# Reading the Tir interface through antibody substitutions

The target is Tir, a molecular chaperone from Alphaproteobacteria. Its surface here poses a mixed chemical problem. Helix residues Glu115, Arg119, Glu125 and Glu130 put charges of both signs close to greasy Ala122, Met123, Trp127 and Leu134, while a nearby loop offers Phe78, Met79 and Met81. A binder has to bury the oily patches without leaving the charges unanswered.

The binder is an antibody Fv, with its heavy chain marked H: and its light chain L:. Residues without a prefix belong to Tir. Numbering is sequential along each chain, not an antibody scheme. No experiment stands behind these notes: the structures and the effects on binding are all model predictions.

Target sequence: MTAMQDEEIKSALRLFCEFNGIEVPETIDDDVIAIDVNGVTEIWLSYLDAGELEVYAEIEGIDTDDPGIQRLLLESNFMGMATGSARFAISPVNDKAVLSERWNYERLLAENAPEGLGRFAAMVESWRTEGVALLQSKARGDEEQPGVPENAEIFRL

Starting binder, the first parent sequence: VH: QVQLVQSGSELKKPGASVKVSCKASGYNFTIHAIHWVRQAPGQGLEWMGWIFPGDGEITYADDFKGRFVFSLDTSVSTAYLQISSLKAEDTAVYYCARANILINTIDYWGQGTLVTVSS VL: DIVMTQSPLSLPVTPGEPASISCKSSQSLKHPELQSLLTAWYLQKPGQSPQLLIYWLSSRASGVPDRFSGSGSGTDFTLKISRVEAEDVGVYYCKQSFGSHAFGQGTKLEIK

A model of the two together, with the target as the first chain:
């Protein structure tokens, strides 16, 4: 049963790529699959038991050993406020911060699956380009010079 | 530096159409939503809806379903508001604004575009 | 549809004195803390576009002085200015984004 579901999810992923103009990755039979969304956002996929995919990305530059940062990552998960349908975790393999979400067979084949991938990729890119500095600012905000105006750009970094 | 630069003011007759542009710069256009907000002369802010370049999703406020159409050209990082069958009550300043998905809040505004509809 | 009601609508203040603006939502939704958390405050100075002051109920946007603070819960929330300065003149709007999007009608702050 599980092996048959795994082959079904692989076939569904292949069709998803073809239908949406994404080159089917040579890694599609590997443990970790890489795809490049909009030419700028690399995301990874891993097959899970029971015909599910974990869709995820590492966010570089987050100091996951800092308890203040750890708390802020957990707060970012609250109700999806800063993570949407994804969630932060810290990888026990390499200690990096990871944004991930779970896709099943039905979600992968849904008519709105391309929009879902686009939203996840936007969340990843937002964190890679703006979110890391936001975390650093919030973790150190009380220790910066009192009364010095912060950057008028809204993501003080 | 994040900027939203809107097209210039428009003077139109009732029944005509207008298309307001909003060119974004200083960030990846696909990662945050664009909201449209109306302000009639001497009045407050009125939310019209949003469009998300990352997935193409659009939501209109109930009062703006119909003659108001949001669209995008991601190749030039530009959002558009088209208003058809213009009425005198459509006279207003129309703002585009960036809504940051990391904080679920509008964080940058365009300079506004005055659309005047008169005979 | 949610209606956001601000009070007062006009607020003349002597420079250096505190100011307080109230905003109330017409409906209590099933998650009152999340409802208030997804609120923001904007300032529109004369002749300018609005600018973000407060997001997530109480977080100051970048560059906003610490004399501005936000608070509240459920359907009731407040913007406070501890010491009003001449540059604070303008119209203040609250906005809710939980369930639906709505601006308050605005509070015009003027210097006496």
């Amino acid at each position: 049963m599980t092996a048959m579901q795994d082959e079904e999810i692989k076939s569904a992923l292949r069709l998803f790529c073809e239908f949406n103009g994404i080159e089917v990755p040579e890694t599609i039979d590997d443990d970790v699959i890489a795809i490049d969304v909009n030419g700028v956002t690399e995301i990874w996929l891993s097959y899970l038991d029971a015909g599910e995919l974990e869709v995820y990305a590492e966010i570089e530059g987050i100091d996951t050993d800092d308890p203040g940062i750890q708390r802020l990552l957990l707060e970012s998960n609250f109700m999806g406020m800063a993570t949407g349908s994804a969630r932060f975790a810290i990888s026990p393999v390499n200690d990096k911060a990871v944004l991930s979400e779970r896709w099943n067979y039905e979600r992968l084949l849904a008519e709105n699956a391309p929009e879902g991938l686009g939203r996840f990729a936007a969340m990843v890119e937002s964190w890679r380009t703006e979110g890391v500095a936001l975390l650093q600012s919030k973790a150190r905000g009380d220790e910066e010079q009192p009364g010095v105006p912060e950057n008028a750009e809204i993501f003080r970094l | 530096q994040v900027q939203l630069v809107q097209s210039g003011s428009e003077l139109k007759k009732p029944g005509a159409s207008v298309k307001v542009s909003c060119k974004a710069s200083g960030y990846n256009f696909t990662i945050h939503a664009i909201h449209w907000v109306r302000q009639a002369p001497g009045q407050g802010l009125e939310w019209m809806g949003w469009i998300f370049p990352g997935d193409g999703e659009i939501t209109y406020a109930d009062d703006f379903k119909g003659r108001f159409v949001f669209s995008l050209d991601t190749s030039v990082s530009t959002a558009y508001l088209q208003i058809s069958s213009l009425k005198a009550e459509d006279t207003a300043v129309y703002y585009c604004a960036r809504a940051n998905i990391l904080i679920n809040t509008i964080d940058y505004w365009g300079q506004g575009t005055l659309v005047t509809v008169s005979s | 549809d949610i209606v956001m009601t601000q009070s007062p609508l006009s607020l003349p203040v002597t420079p250096g004195e505190p100011a307080s603006i109230s905003c109330k939502s017409s409906q209590s939704l099933k998650h009152p803390e999340l409802q208030s958390l997804l609120t923001a405050w904007y300032l529109q100075k004369p002749g300018q576009s609005p600018q973000l002051l407060i997001y997530w109920l109480s977080s100051r946007a970048s560059g906003v002085p610490d004399r501005f603070s936000g608070s509240g819960s459920g359907t009731d929330f407040t913007l406070k200015i501890s010491r009003v300065e001449a540059e604070d003149v303008g119209v203040y709007y609250c906005k809710q984004s939980f369930g639906s999007h709505a601006f308050g009608q605005g509070t015009k702050l003027e210097i006496k």

In the starting model, H:Ile31, H:Ile101 and H:Leu102 pack on the helices, and H:Asp55, H:Glu57 and H:Arg98 form salt bridges. Light-chain leucines cover the Phe78–Met81 loop.

## Late CDR-H3

The mutant H:Y108L is predicted to destabilize the complex strongly. H:Tyr108 sits late in CDR-H3 and has no steady contact with Tir, yet with leucine there the model finds no pose it trusts. The substitution removes an aromatic ring and a polar hydroxyl, which may matter within the antibody itself, but the contacts cannot show this. The parent sequence stays.

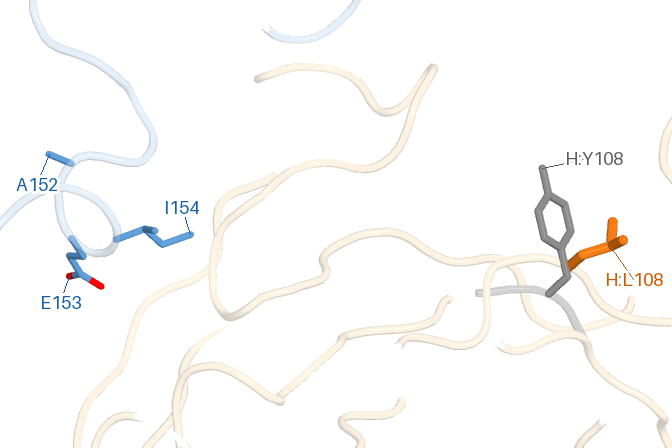
Close-up of H:Y108L, with the old side chain in gray, the new one in orange and Tir residues Ala152, Glu153 and Ile154 in blue. Here and below, any dashes link polar atoms that lie close in one sampled model; the text counts only contacts that most of the models share.

## CDR-H2 and its neighboring loops

The next mutant combines H:F52Y and H:D55S in CDR-H2 with L:L38I in CDR-L1. Predicted binding is greatly reduced. In the parent, H:Phe52 packs on Arg119 and Ala122, H:Asp55 packs on Glu115 and pairs with Arg119, and L:Leu38 packs on Met81. None of the replacements has a reliable modelled position. Serine carries no charge to offer Arg119, a plausible part of the loss, but three substitutions changed together and no share can be assigned. The parent is retained.

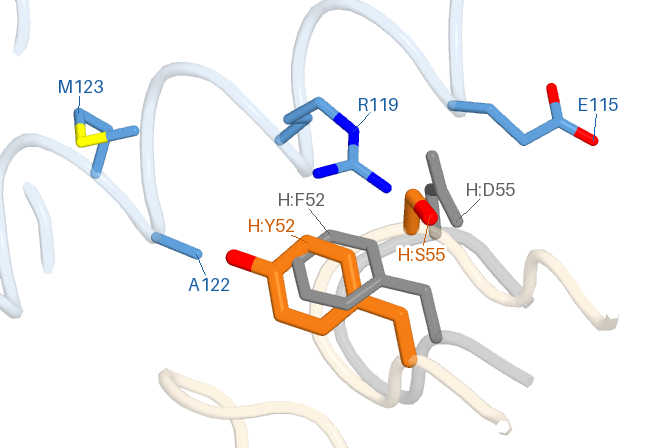
Close-up of H:F52Y and H:D55S with Tir residues Glu115, Arg119, Ala122 and Met123.

H:Y27F, H:E57D and H:L102M together touch all three heavy-chain loops. This mutant, too, far underperforms its parent in silico. H:Tyr27 only grazes Glu130, H:Glu57 forms a salt bridge with Arg119, and H:Leu102 packs on Ser126 and Trp127. Each change looks conservative: aspartate keeps the negative charge and methionine stays hydrophobic. Aspartate is shorter, however, and may reach Arg119 less well. Without a dependable pose, that remains a guess, and the parent carries on unchanged.

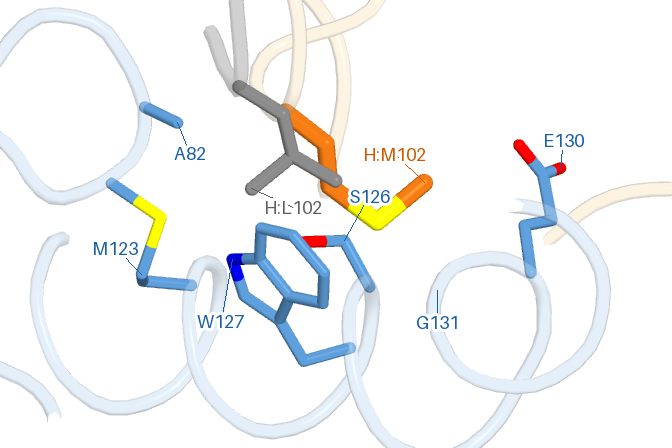
Close-up of H:L102M with Tir residues Ala82, Met123, Ser126, Trp127, Glu130 and Gly131.

## Along CDR-H3

H:D107L is computed to be strongly unfavorable. H:Asp107 makes no steady contact in the parent, and the leucine version again yields no trustworthy complex. A charged side chain has become a greasy one, but the interface contacts do not explain so large an effect. H:Asp107 is kept.

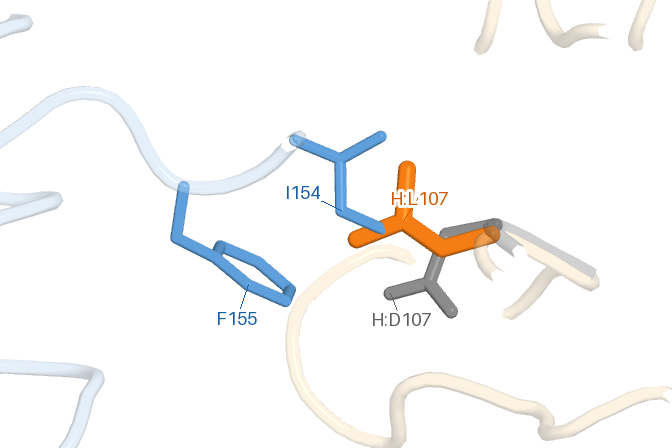
Close-up of H:D107L, with the variant laid onto the earlier design's pose, and Tir residues Ile154 and Phe155.

At the adjacent position, H:Y108M reduces predicted binding, though less drastically than leucine did. Neither the tyrosine nor the methionine holds a steady contact with Tir, and the modelled pose shifts. Both replacements tried here lack the aromatic ring, so a supporting role for that ring is a fair inference, not something the contacts demonstrate. Tyrosine remains.

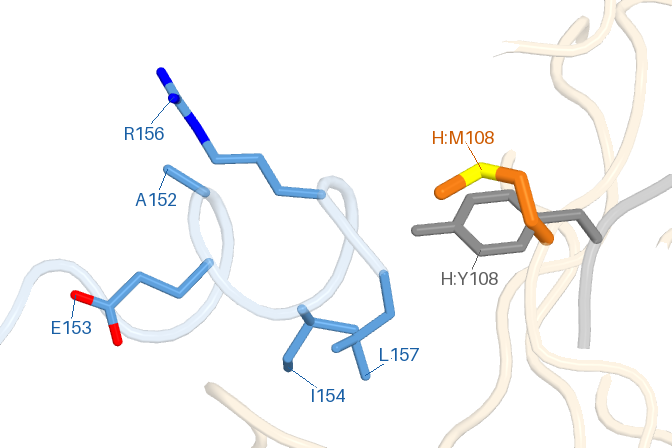
Close-up of H:Y108M with Tir residues Ala152, Glu153, Ile154, Arg156 and Leu157.

The mutant H:I101Q outperforms the parent in silico. H:Ile101 packs on Ala122, Met123 and Ser126. Glutamine gives up the Ala122 packing, keeps Met123 and adds a hydrogen bond to Ser126, in a somewhat shifted pose. A polar side chain probably suits this spot because it can satisfy the serine while still covering the methionine. As the only substitution made, H:I101Q earns the predicted gain and enters the parent sequence.

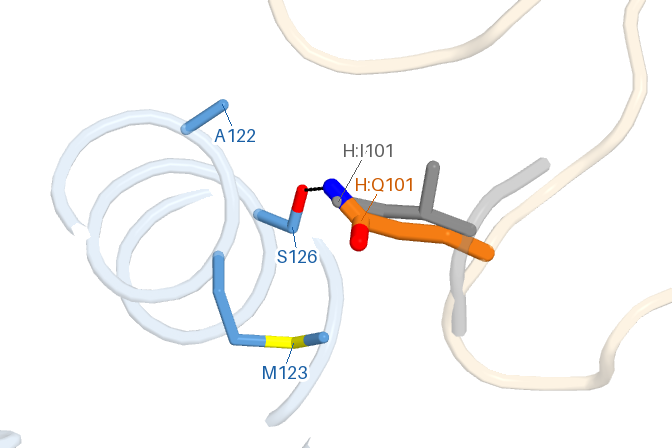
Close-up of H:I101Q with Tir residues Ala122, Met123 and Ser126.

## The helix face around Ser126

H:I31H in CDR-H1 is paired with H:F52G in CDR-H2. The pair is predicted to destabilize the complex strongly. H:Ile31 packs on Glu125 and Ser126, and its backbone hydrogen-bonds to Ser126. Histidine instead packs on Ala122 and Glu125 and hydrogen-bonds to Glu125. Glycine has no side chain with which to replace the packing of H:Phe52 on Arg119 and Ala122, and it makes no steady contact. Hydrogen bonds from H:His32 to Glu130 and from H:Gln101 to Ser126 also vanish. The lost phenylalanine surface is a likely contributor, though the two changes cannot be separated. Neither is kept.

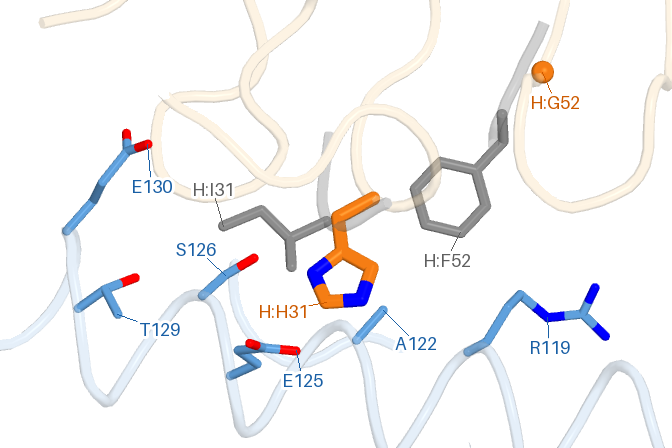
Close-up of H:I31H and H:F52G with Tir residues Arg119, Ala122, Glu125, Ser126, Thr129 and Glu130.

With H:L102N in CDR-H3, predicted binding is essentially unchanged. H:Leu102 packs on Ser126, Trp127, Glu130 and Leu134. Asparagine keeps the first two and hydrogen-bonds to Ser126, but loses Glu130 and Leu134. The Ser126 hydrogen bonds made by the H:Ile31 backbone and by H:Gln101 disappear as well. The new polar contact may simply offset what is lost. The parent keeps leucine.

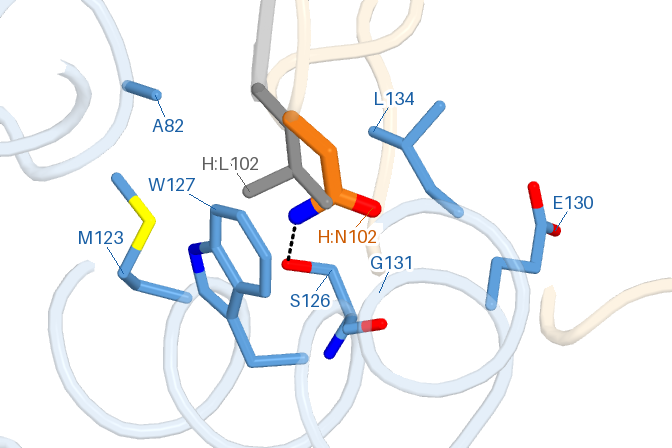
Close-up of H:L102N with Tir residues Ala82, Met123, Ser126, Trp127, Glu130, Gly131 and Leu134.

## The CDR-H2 edge and the methionine loop

H:G54Q in CDR-H2 and L:L34K in CDR-L1 enter together. Predicted binding is improved. H:Gly54 barely meets Gly118, whereas glutamine packs there and hydrogen-bonds to Asn38. L:Leu34 packs on Met79. Lysine packs on both Met79 and Met81 and hydrogen-bonds to the Met79 backbone. Each new side chain can pair polar contact with packing, a reasonable explanation for the gain, even though the H:Ile31 backbone hydrogen bond to Ser126 and the H:Phe52 packing on Ala122 are lost. Credit belongs to the pair, and both substitutions are carried forward.

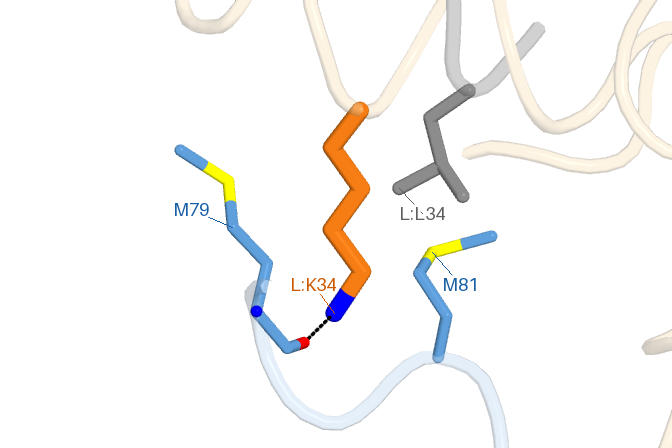
Close-up of L:L34K with Tir residues Met79 and Met81.

## CDR-H1 and the residues around it

H:H32Q leaves predicted binding about where it was. H:His32 hydrogen-bonds to Glu130, while glutamine only brushes Ser126 and Glu130. That hydrogen bond therefore seems to contribute little net benefit in the model. Histidine stays in the parent for now.

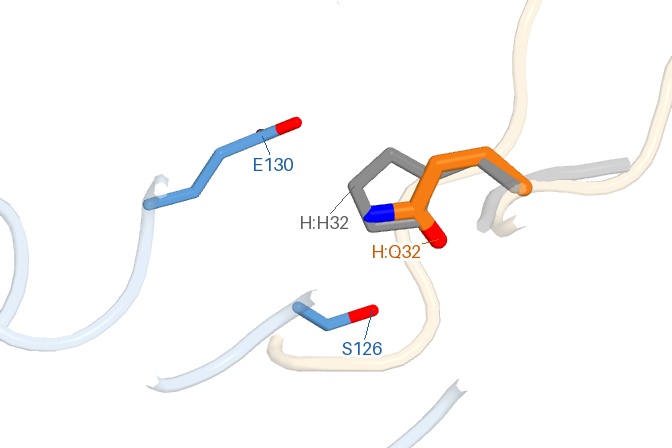
Close-up of H:H32Q with Tir residues Ser126 and Glu130.

Another mutant joins H:I31V in CDR-H1, H:T105G in CDR-H3 and L:K34L in CDR-L1. It underperforms the parent in silico. The smaller valine still packs on Ala122 and Glu125 but drops Ser126. H:Thr105 has no steady contact before or after its change to glycine. L:Leu34 keeps the Met79 and Met81 packing but cannot make lysine's hydrogen bond to the Met79 backbone. That polar loss may contribute, but the triple change does not isolate it. All three are set aside.

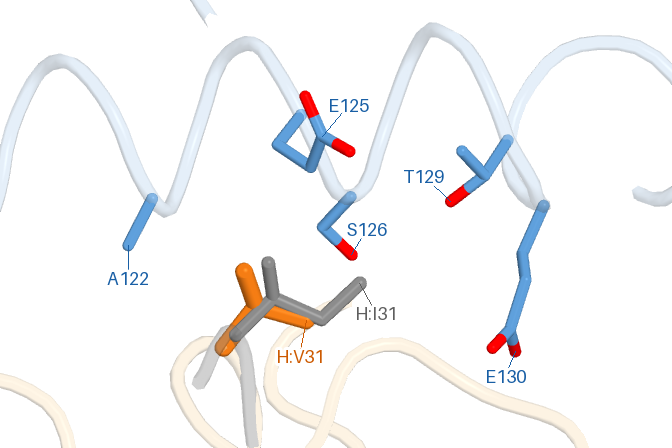
Close-up of H:I31V with Tir residues Ala122, Glu125, Ser126, Thr129 and Glu130.

H:H32Q returns alongside H:A33E in CDR-H1 and L:H31Q in CDR-L1. The combination is computed to be favorable. As before, H:Gln32 trades the Glu130 hydrogen bond for faint contact. H:Glu33 has no steady partner on Tir, as was true of the alanine, and L:Gln31 only grazes Met79 where histidine had no steady contact. Since H:H32Q alone made no real difference, the gain depends on at least one of the other changes, perhaps in combination. The contacts do not reveal how. All three join the parent sequence.

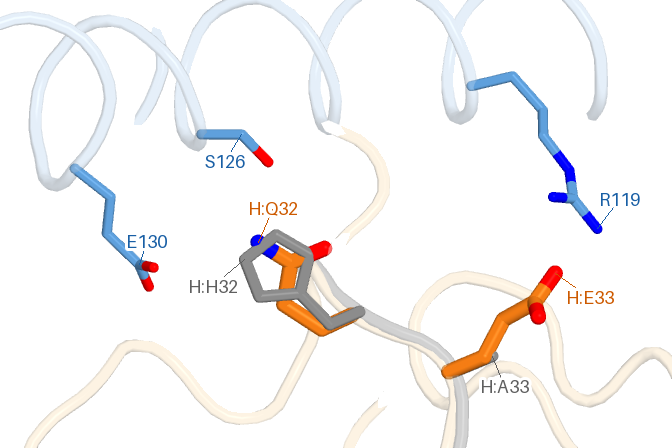
Close-up of H:H32Q and H:A33E with Tir residues Arg119, Ser126 and Glu130.

## CDR-H3 against the helix and loop

H:L102H and H:N104F in CDR-H3 are combined with L:R60L in CDR-L2. Predicted binding drops sharply. H:His102 hydrogen-bonds to Ser126 and packs on Ser126, Trp127, Glu130 and Gly131, but loses the leucine's contact with Leu134. H:Phe104 packs widely, on Met81, Ala82, Thr83, Gly84 and Met123, yet gives up asparagine's hydrogen bond to the Met81 backbone. L:Arg60 had only a faint contact with Gln145, and leucine has none that is steady. Elsewhere, H:Glu33 gains a salt bridge with Arg119 as H:Asp55 loses its own. Extra packing evidently does not guarantee a better prediction; the lost polar contact at H:104 may be one cost. The parent stands.

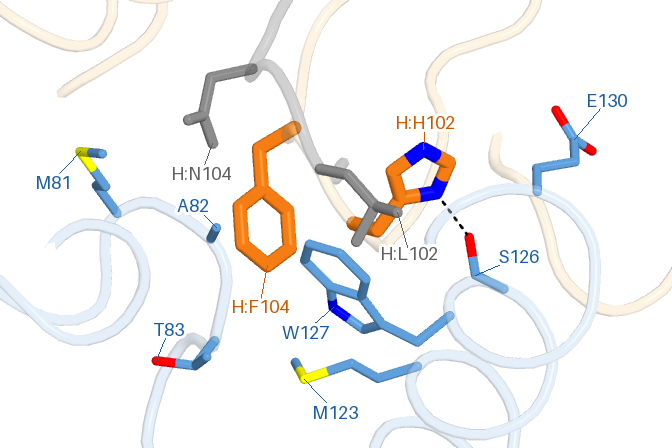
Close-up of H:L102H and H:N104F with Tir residues Met81, Ala82, Thr83, Met123, Ser126, Trp127 and Glu130.

## CDR-H1 beside Asn38

H:T30L and H:I31V in CDR-H1 are tested with L:H101P in CDR-L3. Predicted binding is unchanged, near enough. H:Leu30 gains packing on Asn38, where threonine had no steady contact. H:Val31 again keeps Ala122 and Glu125 but loses Ser126. L:101 has no steady contact with either residue. H:Asp55 now packs on Glu115 but loses its salt bridge with Arg119. Gains and losses may roughly cancel, and the parent is not replaced.

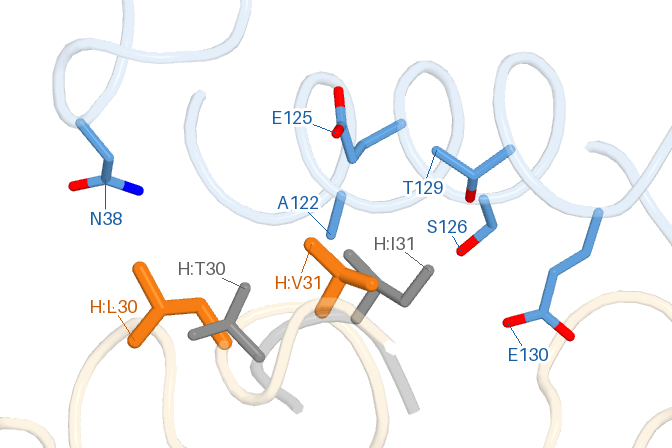
Close-up of H:I31V and H:T30L with Tir residues Asn38, Ala122, Glu125, Ser126, Thr129 and Glu130.

## The final sequence

The best design by prediction is therefore the parent that carries H:H32Q, H:A33E, H:G54Q, H:I101Q, L:H31Q and L:L34K. It far outperforms the starting binder in silico, and its modelled interface is confident.

Final binder: VH: QVQLVQSGSELKKPGASVKVSCKASGYNFTIQEIHWVRQAPGQGLEWMGWIFPQDGEITYADDFKGRFVFSLDTSVSTAYLQISSLKAEDTAVYYCARANQLINTIDYWGQGTLVTVSS VL: DIVMTQSPLSLPVTPGEPASISCKSSQSLKQPEKQSLLTAWYLQKPGQSPQLLIYWLSSRASGVPDRFSGSGSGTDFTLKISRVEAEDVGVYYCKQSFGSHAFGQGTKLEIK

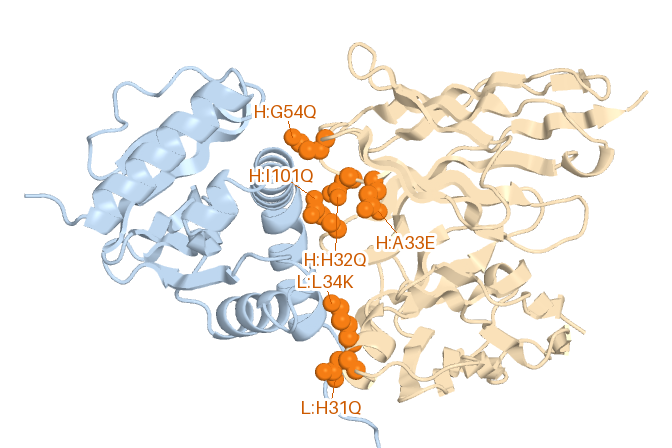
The whole final complex, with Tir in pale blue, the binder in pale orange and the side chains that differ from the start shown as orange spheres.

## What Tir asks of a binder

The predictions favor hydrophobic side chains on the oily helix surface, joined by polar ones where Ser126 and the loop backbone can be engaged. H:Gln101 is the clearest case, because its gain was isolated. H:Leu102 suits Trp127 and Leu134, although asparagine is predicted to do about as well. At H:31, isoleucine is a sound choice; valine appeared in one neutral and one unfavorable combination.

Around Arg119, the final model uses acidic H:Asp55 and H:Glu57 beside aromatic H:Phe52. Every combination that altered one of these scored far worse in prediction, but none tested them singly. H:Arg98 answers Glu130 with the opposite charge.

On the loop, L:Lys34 and the leucines at L:37 and L:38 cover Met81, while H:Asn104 hydrogen-bonds to its backbone. H:Gln54 reaches Asn38. The benefits of H:Gln54 and L:Lys34 were seen only together.

The firmest cautions concern residues with no steady contact at the start. Leucine at H:107, and leucine or methionine at H:108, are each predicted to hurt on their own. H:Asp107 even lies near like-charged Glu130 in the final model, so contacts alone would not have flagged it as worth keeping.